# Variants of a minibinder against a putative Nevskiaceae thioesterase

The target was a putative thioesterase domain-containing protein from Nevskiaceae.

Target sequence: MTPDAYTDYLHREIPLTAAMGVRVLRRLPGEVEIAAPLAPNLNVHGTAFAGSLATLGLICGWIALDTALRDAGLKAHLVAQKSECAFLAPATQELHASARLPADEWTHFATTLRHKGRARIGVVTEIRAGDTQAVTHTGTYAARL

Starting binder sequence: SIEEKLQAMADEIVAIGGDNFFANLMKIIDKAFAYAEKYEPEKEDEILAMAEKIVANAFNEYVAQDKQN

Predicted structure:
Amino acid sequence: MTPDAYTDYLHREIPLTAAMGVRVLRRLPGEVEIAAPLAPNLNVHGTAFAGSLATLGLICGWIALDTALRDAGLKAHLVAQKSECAFLAPATQELHASARLPADEWTHFATTLRHKGRARIGVVTEIRAGDTQAVTHTGTYAARL
Amino acid sequence: SIEEKLQAMADEIVAIGGDNFFANLMKIIDKAFAYAEKYEPEKEDEILAMAEKIVANAFNEYVAQDKQN
């Protein structure tokens, strides 16, 4: 599935992502980058809305896991359990979120899921606005076969 | 040894690559489980940890190659 096809899929299945203008830029095994424009994600101060930032971080980690699970041939029900943000700086430009799955943590997660039918994993997503590191997001996700 | 056999599987999977790469890596984990259950059940955790390291290294190697292409 190309990044554009995945973006369309995402907008259909999670309509809020369409309202936010989320676009998938790269979807590779263990690595995902997504973007969202600033305009529909403004707060009352004219910077990025914290709720949009938290959602973008959570979705990016979810997409990274969804991609890796599909590539491993694991059909799983994947849900978020925790969403934590460190808001490091105001974001005043287009938002770029990226997540990379550490090979050791992903491999253990996939092994546990395959043999126990359920597993949990944490994913760190970094959100940039231009050269500014705006958010470090940590998502905790659970999967079940 | 079982470690040598699993490493040989990983090397071949990295060399071939392709759309089934990650699904094929999971076969390494399956083989480690089957071996441990049959021959060394008391060492299952050790054998799985070793297999996971082999798979994780193969994962990292594949991602590095893919970025260069």
């Amino acid at each position: 599935m190309t990044p554009d096809a995945y973006t369309d899929y995402l907008h259909r299945e999670i309509p809020l992502t369409a309202a936010m203008g989320v676009r998938v830029l790269r979807r590779l095994p263990g690595e995902v980058e997504i973007a969202a424009p600033l305009a529909p994600n403004l707060n009352v101060h004219g910077t990025a809305f914290a709720g949009s930032l938290a959602t973008l971080g959570l979705i990016c980690g979810w997409i990274a896991l969804d991609t890796a699970l599909r590539d491993a041939g694991l059909k799983a029900h994947l849900v978020a359990q925790k969403s934590e943000c460190a808001f490091l700086a105001p974001a005043t430009q287009e938002l770029h979120a990226s997540a990379r799955l550490p090979a050791d943590e992903w491999t253990h997660f996939a092994t546990t899921l395959r043999h126990k039918g359920r597993a949990r994993i944490g994913v760190v997503t970094e959100i940039r606005a231009g050269d500014t590191q705006a958010v470090t997001h940590t998502g905790t996700y659970a999967a079940r076969l | 040894s079982i470690e040598e056999k699993l490493q040989a599987m990983a090397d071949e999977i990295v060399a071939i690559g392709g759309d089934n790469f990650f699904a094929n890596l999971m076969k390494i984990i399956d083989k480690a489980f089957a071996y441990a259950e049959k021959y060394e059940p008391e060492k299952e955790d050790e054998i799985l940890a070793m297999a996971e390291k082999i798979v994780a290294n193969a994962f990292n190697e594949y991602v590095a190659q893919d970025k260069q292409n």

All structures and shifts in binding came from prediction, not from measurement.

## Round 1: K67D

K67D reversed a charge near the end of the binder's third helix, where the lysine lay close to the similarly charged target R100. The predicted effect was neutral, and K67 stayed. The aspartate ended up near target E31, so the swap may simply have exchanged one repulsion for another.

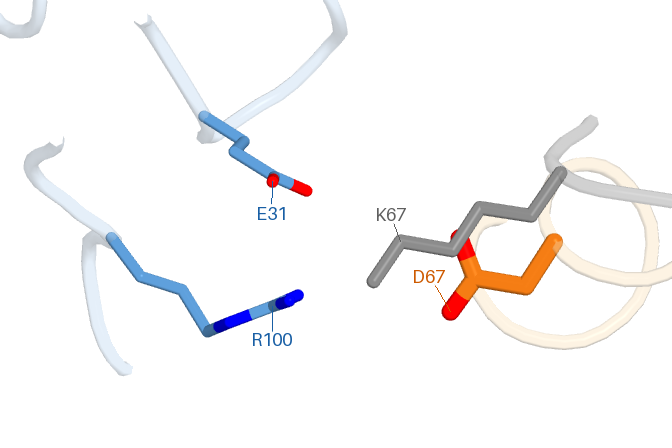
Binder swap K67D with target E31 and R100, showing the old side chain in gray, the new one in orange and target residues in blue. Dashes in these pictures mark polar contacts in a single prediction; a bond that most other predictions lack is treated as absent in the text.

## Round 2: E52H

E52H replaced a glutamate in binder helix 3 that rested against target T107, H108 and T111 and hydrogen-bonded to H108. The variant underperformed badly in silico and was dropped. The histidine could not be placed reliably, leaving its contacts unknown, but losing the carboxylate that paired with target H108 was a plausible cause.

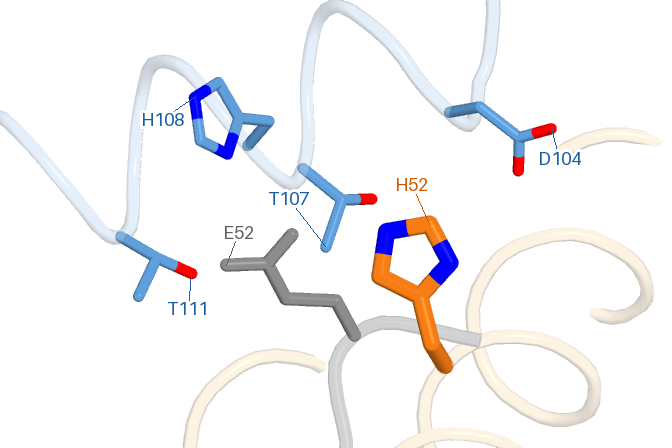
Binder swap E52H beside target D104, T107, H108 and T111.

## Round 3: V63T

V63T added a hydroxyl in binder helix 3, where valine only grazed target P29. Predicted binding held about level, and the working design kept V63. Threonine made fuller contact with the proline, but its shape is so close to valine's that the difference probably mattered little.

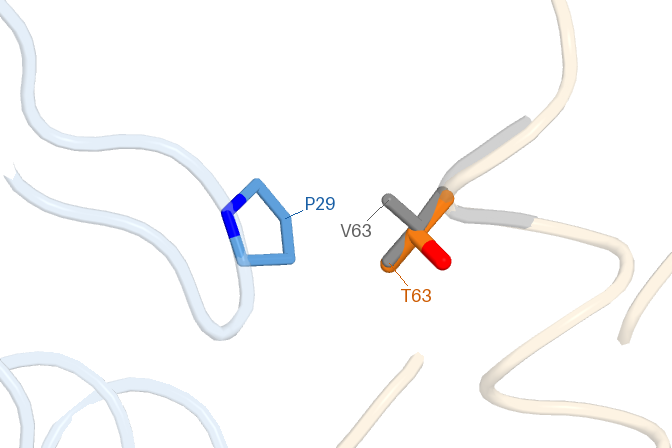
Binder swap V63T next to target P29.

## Round 4: F22M

F22M exchanged an aromatic ring in binder helix 2 for a flexible, nonpolar chain. The phenylalanine had touched target P29, D71 and A72. This variant outperformed the starting binder in silico and became the working design. Methionine kept target D71 and A72, left P29 and reached W106. It likely bent toward the tryptophan in a way the rigid ring could not, and its sulfur-containing chain is a good general match for aromatic surfaces.

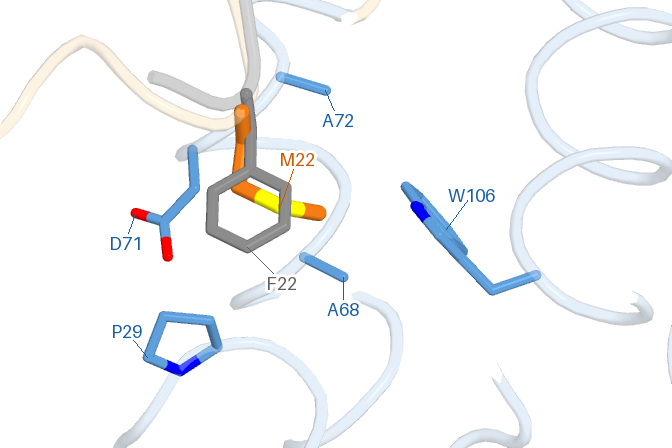
Binder swap F22M among target P29, A68, D71, A72 and W106.

## Round 5: E52V

E52V put a short, nonpolar side chain in place of the binder glutamate that spanned target T107, H108 and T111. The predicted effect was strongly negative, so E52 remained. Valine still met the threonines but lost all contact with H108, including the hydrogen bond. Covering the threonines alone was apparently not enough.

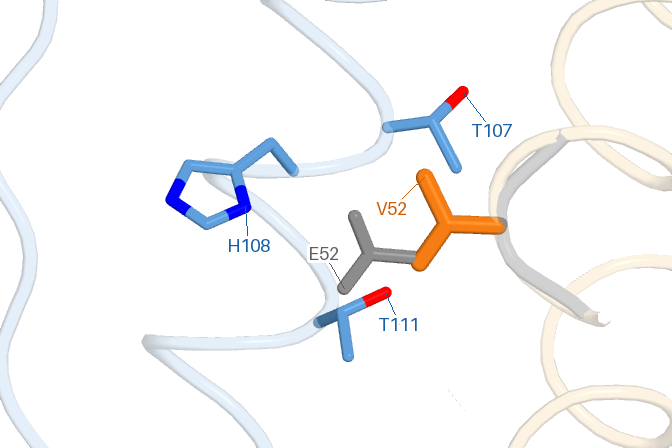
Binder swap E52V facing target T107, H108 and T111.

## Round 6: D66L

D66L changed an aspartate late in binder helix 3 that had no consistent contact with the target. The swap had a positive predicted effect and joined F22M in the working design. Leucine settled against target L28 and P29, and binder Y62 also came into contact with P29. Replacing a charge with a hydrophobic side chain probably extended the interface over this nonpolar patch.

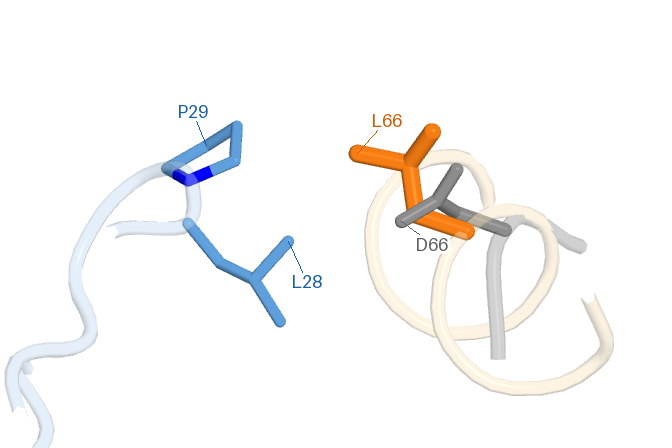
Binder swap D66L alongside target L28 and P29.

## Round 7: E52S

E52S kept binder position 52 polar but removed the charge and much of the length of the glutamate, which had contacted target T107, H108 and T111. In silico, the variant underperformed by a wide margin and was set aside. Serine only brushed the threonines and made no bond to H108. Its hydroxyl seemed to lie too close to the backbone to stand in for the carboxylate.

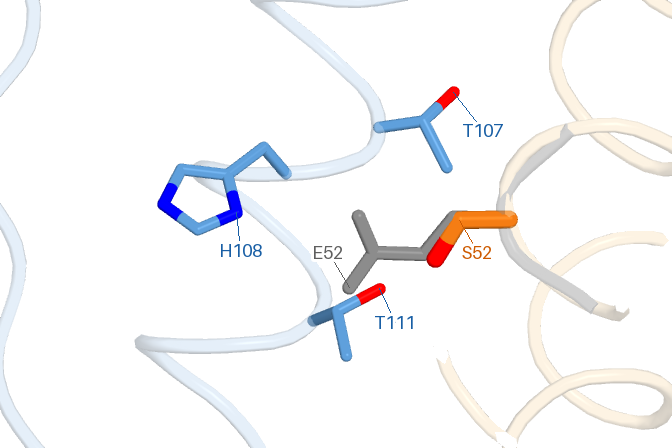
Binder swap E52S with target T107, H108 and T111.

## Round 8: A23L+I29Q

A23L+I29Q altered two sites in binder helix 2. A23 had touched target A72 and shared a backbone-to-backbone hydrogen bond with target D71, while I29 had leaned on target T111. Together the swaps had a large negative predicted effect, and neither was kept.

Leucine preserved the backbone bond but lost the A72 contact. Glutamine stayed against T111 and hydrogen-bonded to it, and binder M26 gained a backbone hydrogen bond to target R114. Extra bulk at position 23 or extra polarity at position 29 could have outweighed these bonds, but the round could not separate the two.

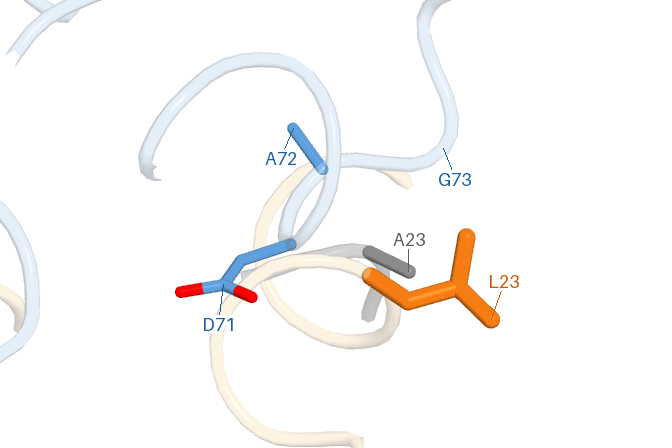
Binder swap A23L near target D71, A72 and G73.

## Round 9: F59W

F59W enlarged an aromatic residue in binder helix 3 that, in the working design, contacted target P29, A103 and W106. The variant underperformed in silico, and F59 was retained. Tryptophan kept those partners and added target G30, while binder E52 gained a hydrogen bond to target T111. The contacts did not explain the decline, although the larger ring may have been awkward to accommodate.

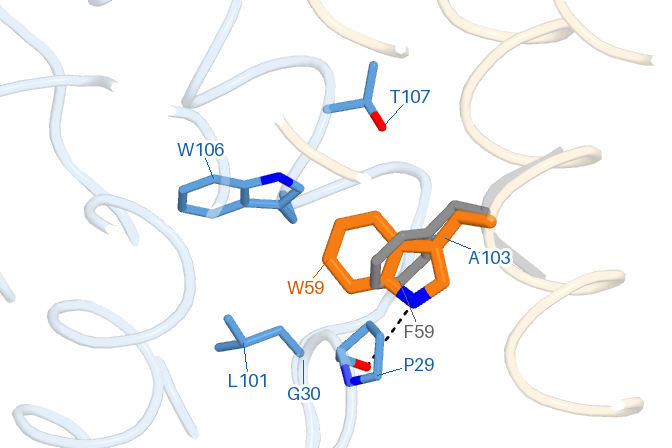
Binder swap F59W amid target P29, G30, L101, A103, W106 and T107.

## Round 10: N60D

N60D turned an amide in binder helix 3 into an acid, at a site that made only glancing contact with target A103. The prediction was essentially unchanged, so the swap was not adopted. Aspartate remained just as peripheral, which probably made its charge easy to tolerate. Binder M22 also picked up target A68, with no evident benefit.

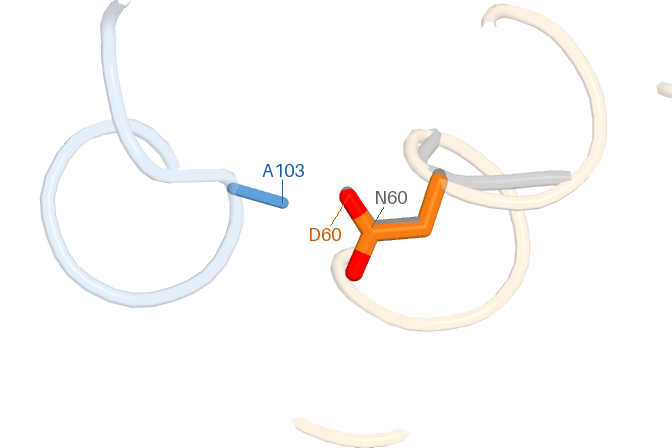
Binder swap N60D beside target A103.

## Round 11: A56S

A56S added a hydroxyl to a small residue in binder helix 3 that sat against target A103 and D104. The variant ran about even with the working design in silico, and alanine stayed. Serine held those contacts and formed hydrogen bonds to target T107 and the backbone of A103. The new bonds may only have repaid the cost of taking the hydroxyl out of water.

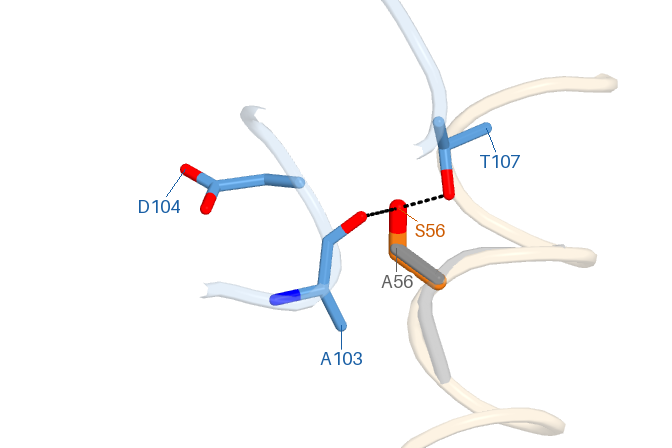
Binder swap A56S with target A103, D104 and T107.

## Round 12: E52G

E52G removed the binder side chain that lay across target T107 and T111 and bonded to H108. The effect on predicted binding was sharply negative, and the glutamate was again retained. Glycine was left with only a faint contact to T107. As with valine and serine, losing H108 was a likely cause, and glycine may also have loosened the binder helix.

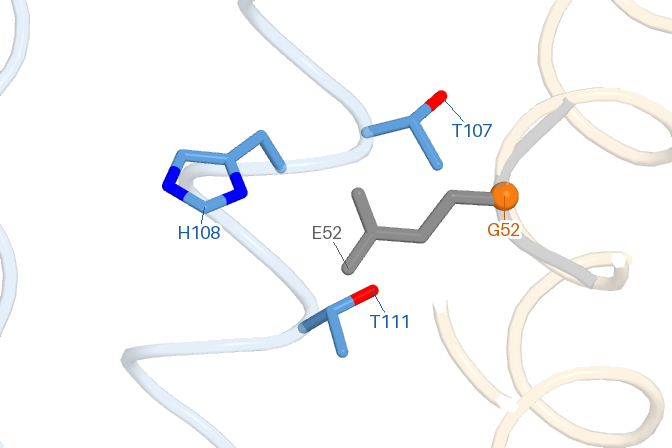
Binder swap E52G opposite target T107, H108 and T111.

## Round 13: I29E

I29E placed a charge in binder helix 2 where isoleucine had rested on target T111. This variant heavily underperformed the working design in silico and was discarded. Glutamate touched T111 and hydrogen-bonded to it, but binder A23 lost target A72 and binder M26 lost target A110. A polar group here may have been costly to bury and may have shifted the helix. That reading also fitted round 8, where glutamine bonded to the same threonine in a variant that fared poorly.

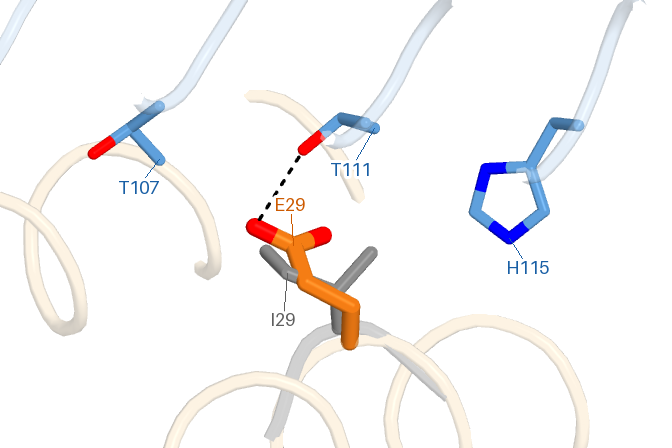
Binder swap I29E near target T107, T111 and H115.

## Round 14: F59V

F59V shrank the binder residue that touched target P29, A103 and W106 to a small, branched side chain. The predicted effect was negative, leaving the working design as it was. Valine reached only A103 and probably left too much of the ring's former space unfilled.

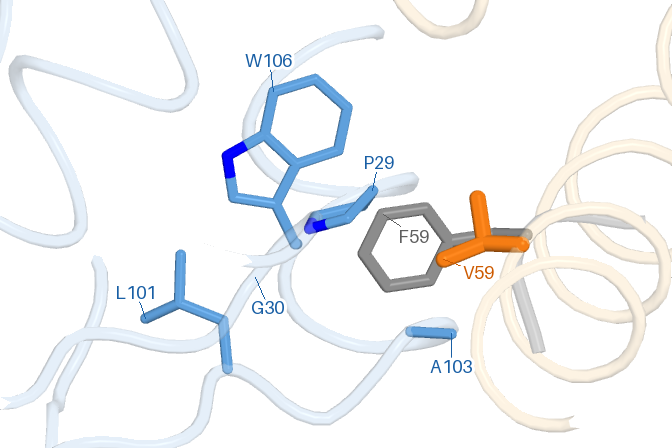
Binder swap F59V among target P29, G30, L101, A103 and W106.

## Round 15: L48I+F59I

L48I+F59I introduced two isoleucines into binder helix 3. L48 had made no lasting contact with the target, whereas F59 had met target P29, A103 and W106. The pair outperformed the working design in silico, and both swaps were carried forward.

Binder I48 just skimmed target T111, and I59 touched only target A103. Elsewhere, binder F33 gained contact with T111 and binder E52 formed a hydrogen bond to it. Closer seating around that threonine might have helped, but the contacts gave no full explanation: I59 had the same partner as the valine of round 14, and the E52 bond had also appeared with F59W. Neither swap was tested alone, so neither could be given the credit.

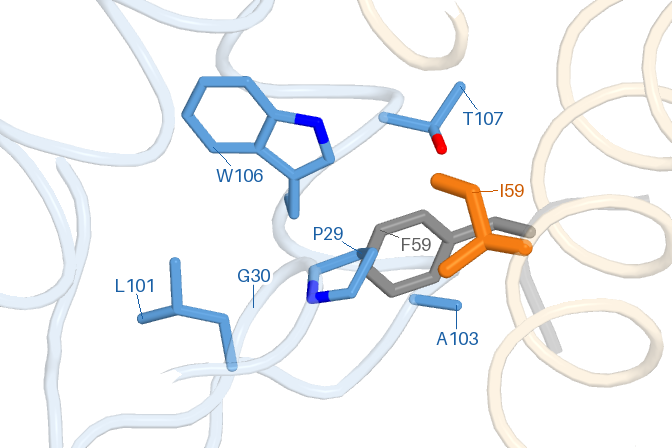
Binder swap F59I with target P29, G30, L101, A103, W106 and T107.

## Round 16: A56S

A56S was repeated on the updated working design, in which the binder alanine still lay against target A103 and D104. Once more the predicted effect was neutral, and A56 was kept. Serine retained those neighbours but this time made no hydrogen bonds to the target, suggesting that small size mattered more here than the hydroxyl.

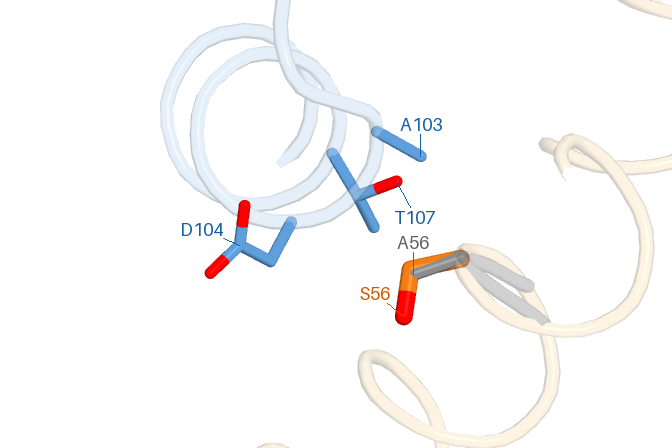
Binder swap A56S beside target A103, D104 and T107.

## The resulting design: F22M+L48I+F59I+D66L

The best design of the series came from round 15. It far outperformed the starting binder in silico, and its interface was predicted with confidence.

Final binder sequence: SIEEKLQAMADEIVAIGGDNFMANLMKIIDKAFAYAEKYEPEKEDEIIAMAEKIVANAINEYVAQLKQN

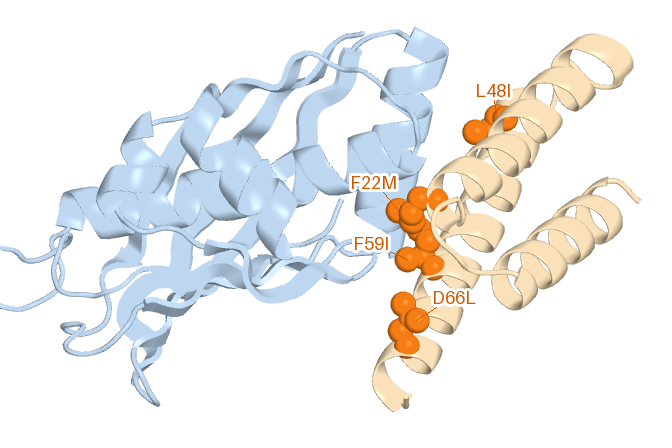
The whole final complex, with the target in pale blue, the binder in pale orange and the side chains that differ from the start as orange spheres.

## What the predictions favored for this target

The most sensitive binder positions tested faced the target helix bearing T107, H108 and T111. At position 52, the predictions favored glutamate, which could lie along that helix and hydrogen-bond to H108 and, in the final design, T111. Histidine, valine, serine and glycine all did far worse. At binder position 29, nonpolar isoleucine was preferred against T111. Binder M26, F33 and V55 covered more of the same helix, and binder D30 formed a salt bridge with target R114, although none of these was varied.

Elsewhere, the predictions rewarded well-fitted hydrophobic side chains: methionine at binder position 22, reaching target W106, and leucine at 66, covering target L28 and P29. At binder position 59, phenylalanine beat both tryptophan and valine, while isoleucine was supported only in combination with L48I. Binder position 56 accepted either alanine or serine, and the swaps tried at 60, 63 and 67 made little difference.

The predictions argued against replacing binder E52, putting an acid at position 29, or combining a bulkier residue at 23 with a polar one at 29. Added hydrogen bonds were no guarantee of improvement. The favored binder kept its glutamate on target H108 and matched the nearby nonpolar surfaces with hydrophobic side chains of suitable size and shape.